Editing a minibinder against ribosomal protein uL22

The target is the bacterial large ribosomal subunit protein uL22.

Target sequence: MQAKAVLRHTPTSPRKMRIVAGLIRGKQVDQAKAILMNSTKAASRNVMQTLKSAVANYSQKNPDTRAGDNDLFIKEIFVDEGPTIKRMLPAPMGRAYRIRKRSNHLTIIVDTVNPVS

Starting binder sequence: DDKELREDREEVAEIRAYRKKLRRMLRALRREVREEGSVSEEQRRKLKMIIMLLRVFKKMEMQLLDNMADE

Structure prediction before any mutation:
Amino acid sequence: MQAKAVLRHTPTSPRKMRIVAGLIRGKQVDQAKAILMNSTKAASRNVMQTLKSAVANYSQKNPDTRAGDNDLFIKEIFVDEGPTIKRMLPAPMGRAYRIRKRSNHLTIIVDTVNPVS
Amino acid sequence: DDKELREDREEVAEIRAYRKKLRRMLRALRREVREEGSVSEEQRRKLKMIIMLLRVFKKMEMQLLDNMADE
């Protein structure tokens, strides 16, 4: 059974996340980890964390399967931009200032290259 | 935009340095194989991984440079 992990509210821009996602889409997990260790620090850290979570979830869903990093591949990876939260903050001069808080979500789905049945 | 452009420039520089390191590793491994006259399974896996990494990081470099030109 495939497994999914989602990282919500990432601080990295969706543009940079999507670049990294495109580099690892369809790769075996061991290859993806090698790429992530040597790409942009912020984006690679978030993607690596999510990938490790997806692999851990796979092991939990498939306890009798001893799939290693070279047995799993990234079936799907994508970045969604969630709603922007606008907040109005008072300023010392009586004007309200707008603050935008972006909500970006990274989703990784992993599966085995040789699925059973 | 200025912060994002600065970050992209730094990332391109890091990628270029890493690709240079990878090319040195590839040359050294290829020399080792020539001197031994054969390729072990471990050496074959290393060669495949280095070549894949060079290909991927060239793609990333080109994507970052293209994005910087659009900004």
């Amino acid at each position: 059974m495939q497994a999914k992990a989602v990282l919500r509210h990432t601080p990295t821009s969706p543009r940079k996340m999507r670049i990294v996602a495109g580099l690892i889409r369809g790769k075996q997990v061991d290859q993806a980890k090698a790429i992530l260790m040597n790409s942009t620090k912020a984006a690679s850290r978030n993607v690596m964390q999510t990938l490790k979570s997806a692999v851990a979830n796979y092991s939990q869903k498939n306890p009798d399967t001893r799939a290693g990093d070279n047995d799993l591949f990234i079936k799907e990876i994508f970045v969604d931009e969630g709603p922007t939260i606008k907040r109005m903050l008072p300023a010392p001069m009586g004007r309200a200032y707008r603050i935008r808080k972006r909500s970006n979500h990274l989703t990784i789905i992993v599966d085995t290259v040789n699925p059973v049945s | 935009d200025d912060k994002e452009l600065r970050e992209d420039r730094e990332e391109v520089a890091e990628i270029r340095a890493y690709r240079k390191k990878l090319r040195r590793m590839l040359r050294a491994l290829r020399r080792e194989v020539r001197e031994e006259g054969s390729v072990s399974e471990e050496q074959r896996r290393k060669l495949k991984m280095i070549i894949m990494l060079l290909r991927v990081f060239k793609k990333m470099e080109m994507q970052l440079l293209d994005n910087m030109a659009d900004e």

Every structure and every change in binding described here is a computational prediction, not an experimental observation.

Round 1. What happens when E11L puts a leucine in place of a glutamate in the binder's first helix? Prediction: The variant ranks far worse, and the starting design remains the parent sequence. E11 only grazes target K16 and T40, and the leucine variant cannot be placed reliably on the target. Even with so little direct contact, a negative charge near a lysine probably suits this spot better than a hydrocarbon does.

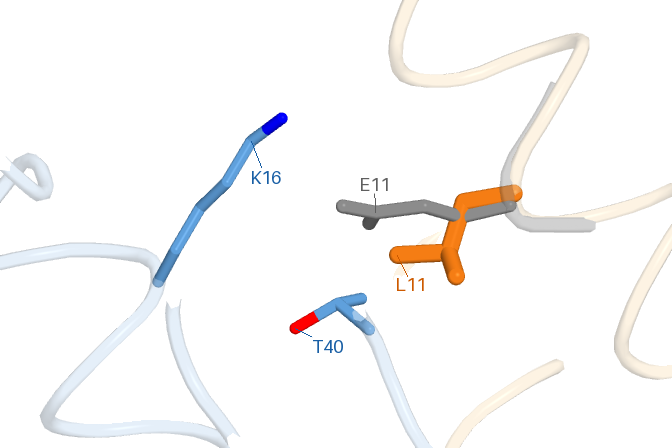
E11L near target K16 and T40, with the variant laid onto the earlier pose and the old side chain in gray, the new one in orange and target residues in blue. Only one of the repeated predictions is pictured each time, with dashes for its possible hydrogen bonds; some don't hold up in repeat predictions, and the text doesn't count them.

Round 2. How does the binder fare with M60V in its second helix? Prediction: It scores below the parent sequence, and the edit is dropped. M60 rests against target L23, while the valine variant has no dependable binding arrangement. Both side chains are nonpolar, but valine is shorter and less suited to a helix, so it may fail to fill the same space.

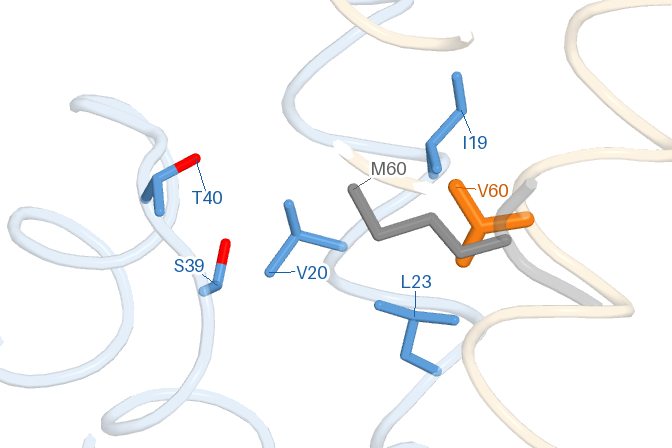
M60V among target I19, V20, L23, S39 and T40.

Round 3. What follows from a new tyrosine in each helix, E4Y and V56Y? Prediction: The pair is predicted to be very harmful and is discarded. Binder E4 makes a hydrogen bond to target S13 and a salt bridge with R15, while binder V56 nestles against target L23 and I35. Where the tyrosines would sit is uncertain. Lost charge, added bulk or both could be responsible.

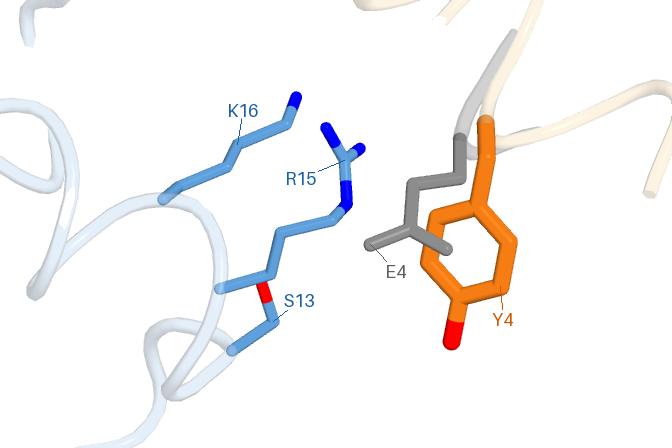
E4Y near target S13, R15 and K16, with the variant laid onto the earlier pose.

Round 4. What do Y18I and K21R in the first helix do alongside E71Q at the binder's tail? Prediction: This design ranks better and becomes the parent sequence. Y18 lies against target N38 and hydrogen-bonds to it, whereas I18 only brushes N38 and S39. Binder R21 now supplies a hydrogen bond to N38, where K21 has no lasting contact. Q71 gives up the salt bridge from E71 to target R15. Arginine's long reach and hydrogen bond donors may suit the asparagine well, but the three edits share the credit.

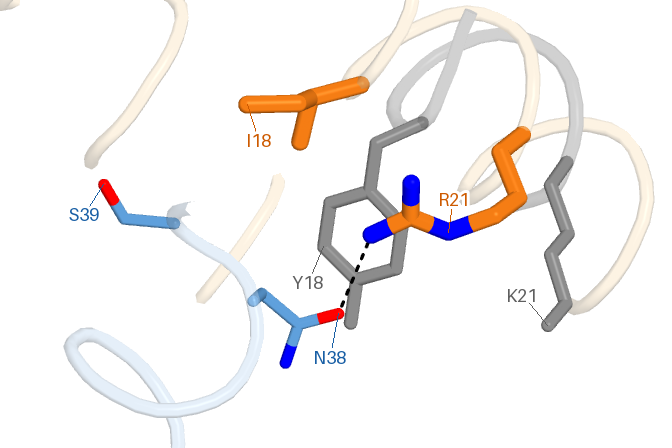
Y18I and K21R beside target N38 and S39.

Round 5. What is the effect of V56F alone, in the second helix? Prediction: The result is a far poorer predicted binder, so valine stays. V56 fits against target L23 and I35, and with phenylalanine no trustworthy placement emerges. The likely trouble is size, since a nonpolar patch that accommodates valine need not have room for an aromatic ring.

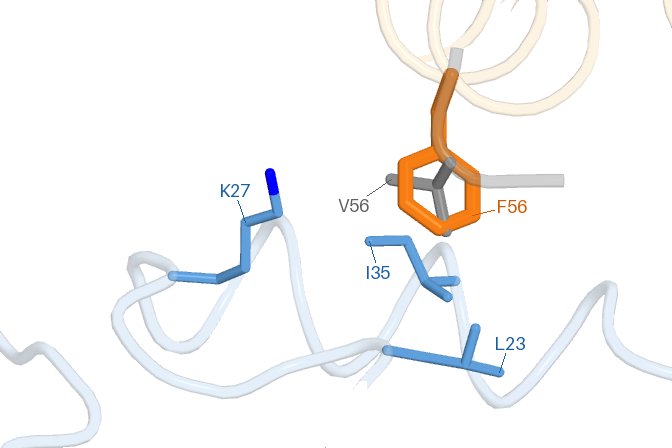
V56F with target L23, K27 and I35.

Round 6. How does E11D, which shortens a first-helix acid by one carbon, compare? Prediction: It scores above the parent sequence and is carried forward. In the parent sequence E11 leans on target K41. D11 keeps that contact and forms salt bridges with both K16 and K41, and binder E14 gains a hydrogen bond to target T40. The shorter side chain seems to hold its charge in a better place between the lysines, which also fits the poor showing of uncharged leucine here.

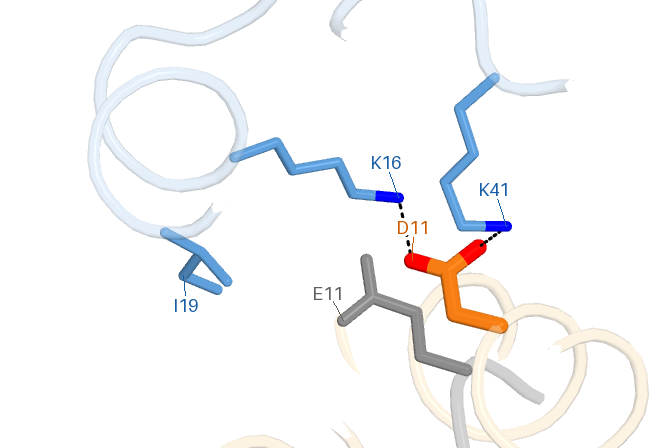
E11D with target K16, I19 and K41.

Round 7. What comes of M49Q in the second helix? Prediction: The variant is inferior by the score and is set aside. M49 covers target Q31 and A34, but Q49 reaches only A34. Further along the helix, binder F57 loses its contacts with target I35 and S39. A polar amide may make a poorer packing surface than methionine, with effects that spread beyond the edited position.

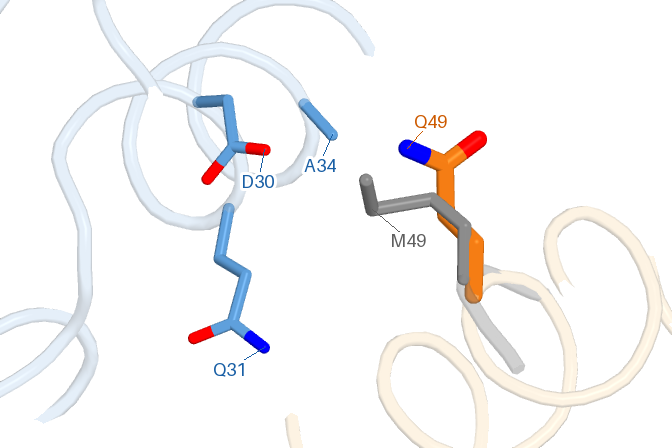
M49Q next to target D30, Q31 and A34.

Round 8. Where do Q63I and D66R, late in the second helix, leave the design? Prediction: It is a better predicted binder, and both edits join the parent sequence. Q63 hardly reaches target I19, while I63 settles against it. Position 66 makes no regular contact with either residue. Binder E14 gains a hydrogen bond to the backbone of target T40 and a contact with K41, though binder F57 parts from target S39. Pairing two isoleucines is a plausible source of the gain, but the charge reversal at 66 cannot be excluded.

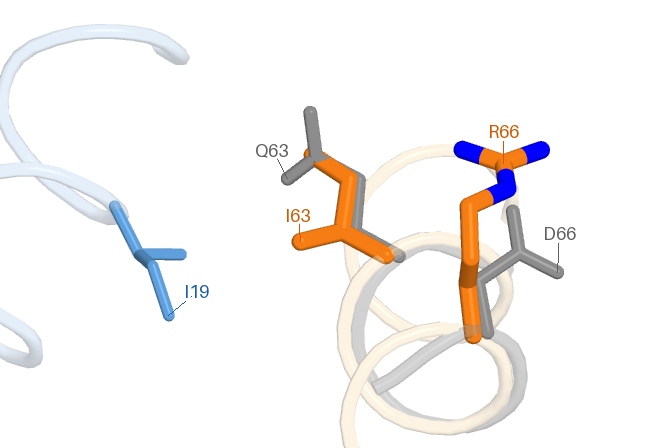
Q63I and D66R, shown with target I19.

Round 9. How does the second helix respond to M52F? Prediction: The edit is predicted to be harmful, and methionine is retained. Both side chains lie against target K27, Q31 and I35, so the contacts do not explain the drop. Perhaps a flexible chain follows this surface more closely than a flat ring can.

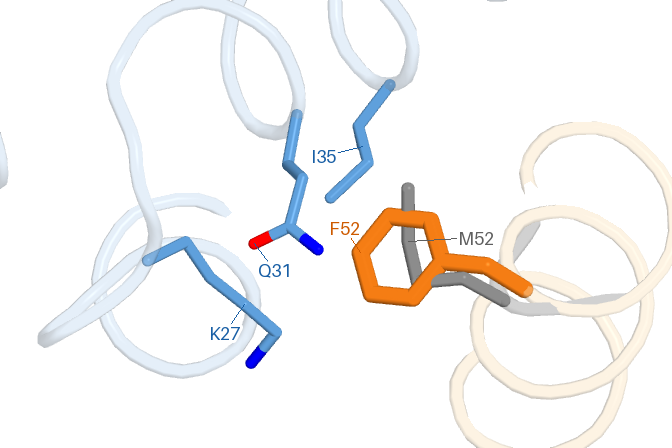
M52F beside target K27, Q31 and I35.

Round 10. What about M60H, further along the same helix? Prediction: This variant is superior by the score and takes over as the parent sequence. M60 by now touches both target I19 and L23, and H60 does the same, while binder E14 loses its hydrogen bond to the backbone of target T40. Nothing in these contacts accounts for the gain. Histidine's compact, partly polar ring may simply fit the space better than methionine or valine.

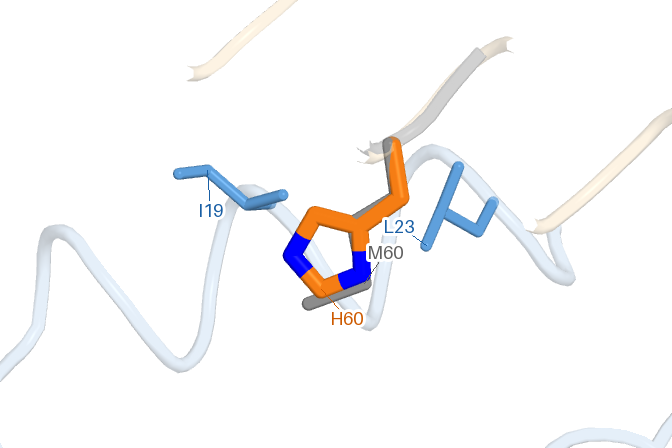
M60H with target I19 and L23.

Round 11. What results when D11N in the first helix joins M49Q and L64T in the second? Prediction: The combination ranks far worse and is not kept. N11 replaces the salt bridges to target K16 and K41 with a hydrogen bond to K41. Q49 again loses target Q31, and T64 lacks even the faint contact of L64 with target I19. Binder I18 and F57 also slip away from target N38 and I35, respectively. M49Q is unfavorable alone, and the missing charge at 11 probably adds to the damage, though its share is not isolated.

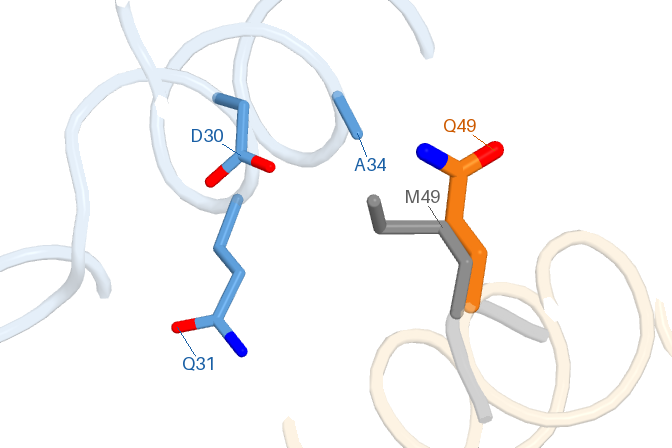
M49Q near target D30, Q31 and A34.

Round 12. What is the effect of removing three charges, through E4Q in the first helix and E42A and K48Q in the second? Prediction: The set is predicted to be harmless, ranking about level, and the parent sequence stands. Q4 still lies along target R15 but cannot make the salt bridge that E4 does. Positions 42 and 48 have no consistent target contact before or after, and binder E14 regains its hydrogen bond to the backbone of target T40. The salt bridge at 4 appears dispensable, unless the other changes offset its loss.

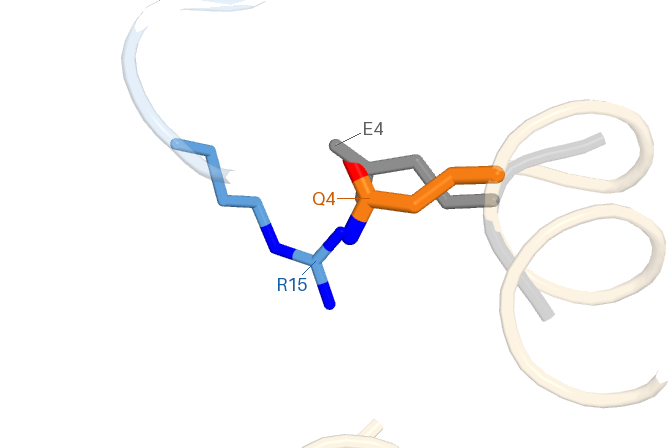
E4Q beside target R15.

Round 13. How does H60R in the second helix turn out? Prediction: It scores far below the parent sequence, so histidine remains. H60 contacts target I19 and L23, whereas R60 keeps only L23. A long, positively charged side chain is probably hard to accommodate against these nonpolar residues.

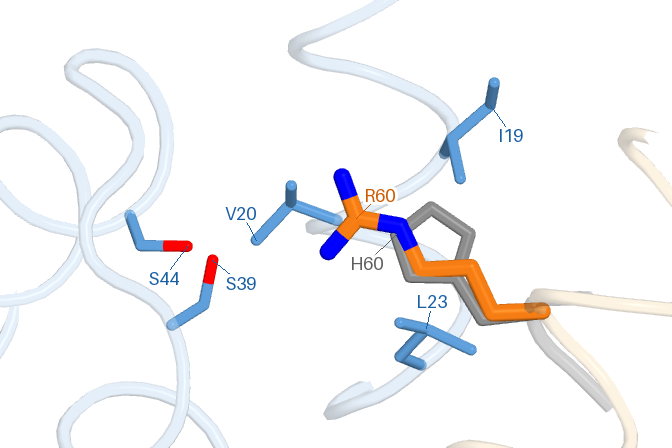
H60R among target I19, V20, L23, S39 and S44.

Round 14. What does V56L, one carbon more in the second helix, do? Prediction: The design ranks far worse, and the edit is rejected. V56 touches target L23 and I35, while L56 keeps I35 but trades L23 for K27. Binder M52 loses target K27 and binder F57 loses target I35, although binder D11 gains packing against target K41. Leucine seems to crowd its neighbors out of place. Together with V56F, this suggests a tight limit on size.

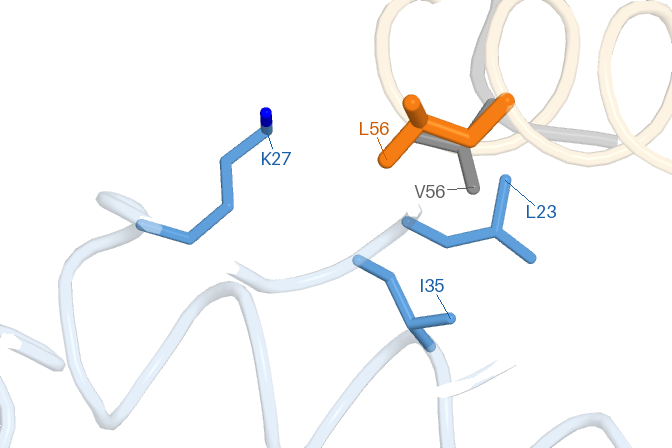
V56L with target L23, K27 and I35.

Round 15. How do D11L and E14D fare together in the first helix? Prediction: They give a much poorer predicted binder, and neither is adopted. L11 rests on target K41 but forfeits the salt bridges of D11 to K16 and K41. D14 pairs with K41 just as E14 does. Suspicion falls mainly on leucine, which is also very unfavorable alone in round 1.

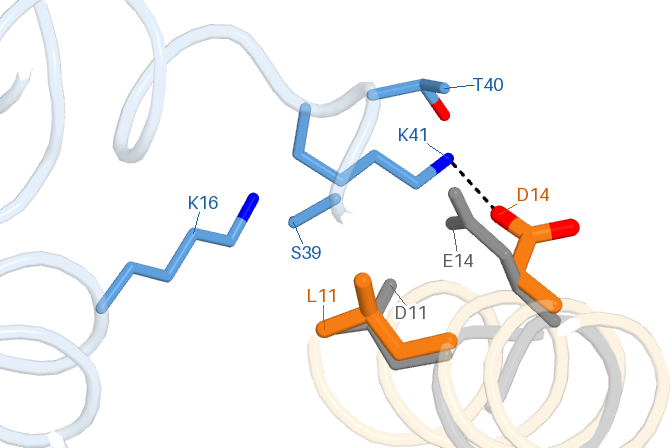
D11L and E14D near target K16, S39, T40 and K41.

Round 16. What happens with E14R in the first helix plus M52A and V56R in the second? Prediction: The variant is far inferior by the score and is discarded. The binder is modelled in a different position altogether. E14 pairs with target K41, but R14 lies against Y97. A52 retains none of the contacts of M52 with target K27, Q31 and I35, and R56 leaves L23 and I35 to skim L89 and P90. Reversing a charge while disrupting the nonpolar face probably spoils the original fit, but no single edit can be blamed.

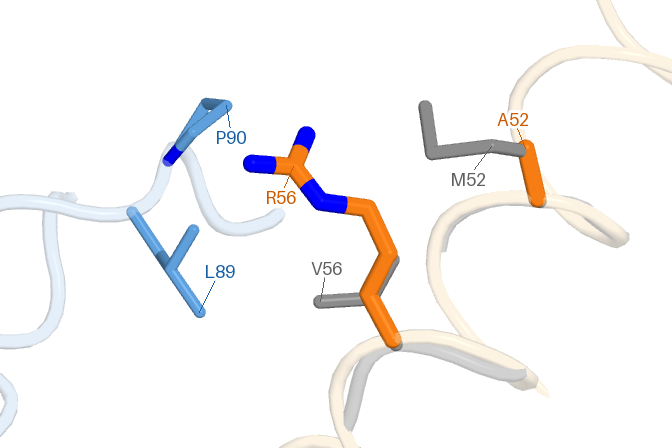
V56R and M52A with target L89 and P90, the old binder laid onto the new pose.

Round 17. Where does the design stand with I18Y in the first helix and H60N and R66D in the second? Prediction: It scores far below the parent sequence, which is unchanged. Again the binder shifts. Position 18 moves from target N38 to A91 and Y97, and position 60 from target I19 and L23 to I99. Where R66 has no steady partner, D66 forms a salt bridge and a backbone hydrogen bond with target K16. These new contacts apparently do not make up for the old arrangement, and the edits' separate effects are unknown.

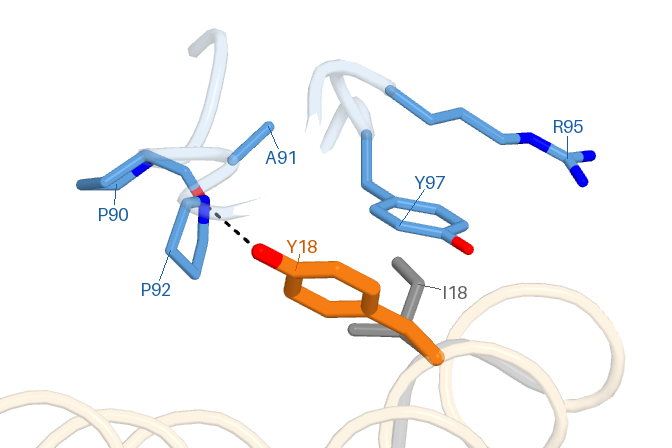
I18Y with target P90, A91, P92, R95 and Y97, the old binder laid onto the new pose.

Round 18. What does E14H do in the first helix? Prediction: It ranks about the same, and the parent sequence is kept. E14 forms a salt bridge with target K41, whereas H14 packs against that lysine. One kind of contact may stand in for the other, so a negative charge seems less important here than at binder position 11.

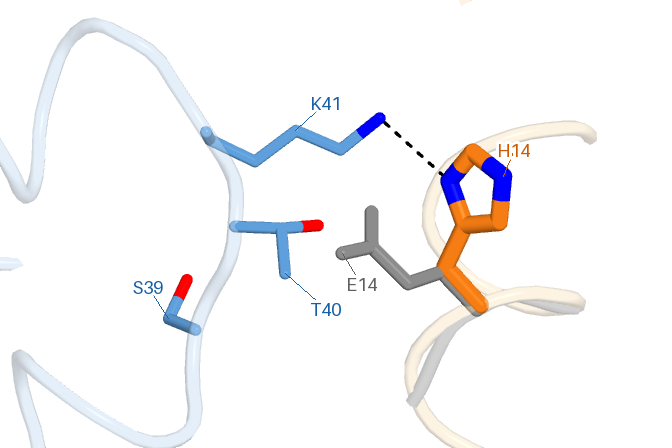
E14H beside target S39, T40 and K41.

The best design overall comes from round 10 and carries E11D, Y18I, K21R, M60H, Q63I, D66R and E71Q. It ranks far better than the start, and its interface is predicted with confidence.

Final binder sequence: DDKELREDREDVAEIRAIRKRLRRMLRALRREVREEGSVSEEQRRKLKMIIMLLRVFKKHEMILLRNMADQ

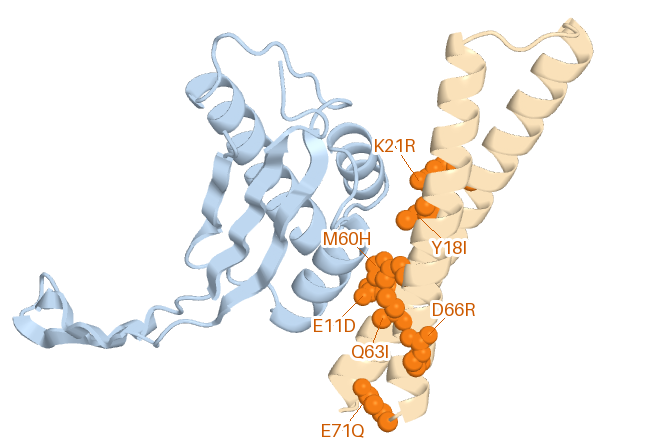
The whole final complex, with the target in pale blue, the binder in pale orange and side chains that differ from the start as orange spheres.

What, then, does this target want from a binder? Along the first helix, the predictions favor acids facing target R15, K16 and K41, supplied by binder E4, E7, D8, D11 and E14. The clearest preference is for aspartate at 11, where it bridges both lysines, while positions 4 and 14 appear to tolerate glutamine and histidine, respectively. Binder I18 and R21, favored as part of a group of edits, offer target N38 a packing surface and a hydrogen bond.

Along the second helix, the predictions favor a closely fitted, largely nonpolar face. Binder M49, M52, L53, V56 and F57 cover the target surface around L23, Q31, A34 and I35, with methionine preferred over the alternatives tried at 49 and 52, and small valine at 56. Binder K59, H60 and I63 extend this face over target L23 and I19, and histidine is the best residue tried at 60.

The predictions argue against removing the charge at binder position 11, enlarging 56, or placing glutamine at 49, phenylalanine at 52, or valine or arginine at 60. On this target's nonpolar patch, the shape of a side chain seems to matter as much as its chemistry.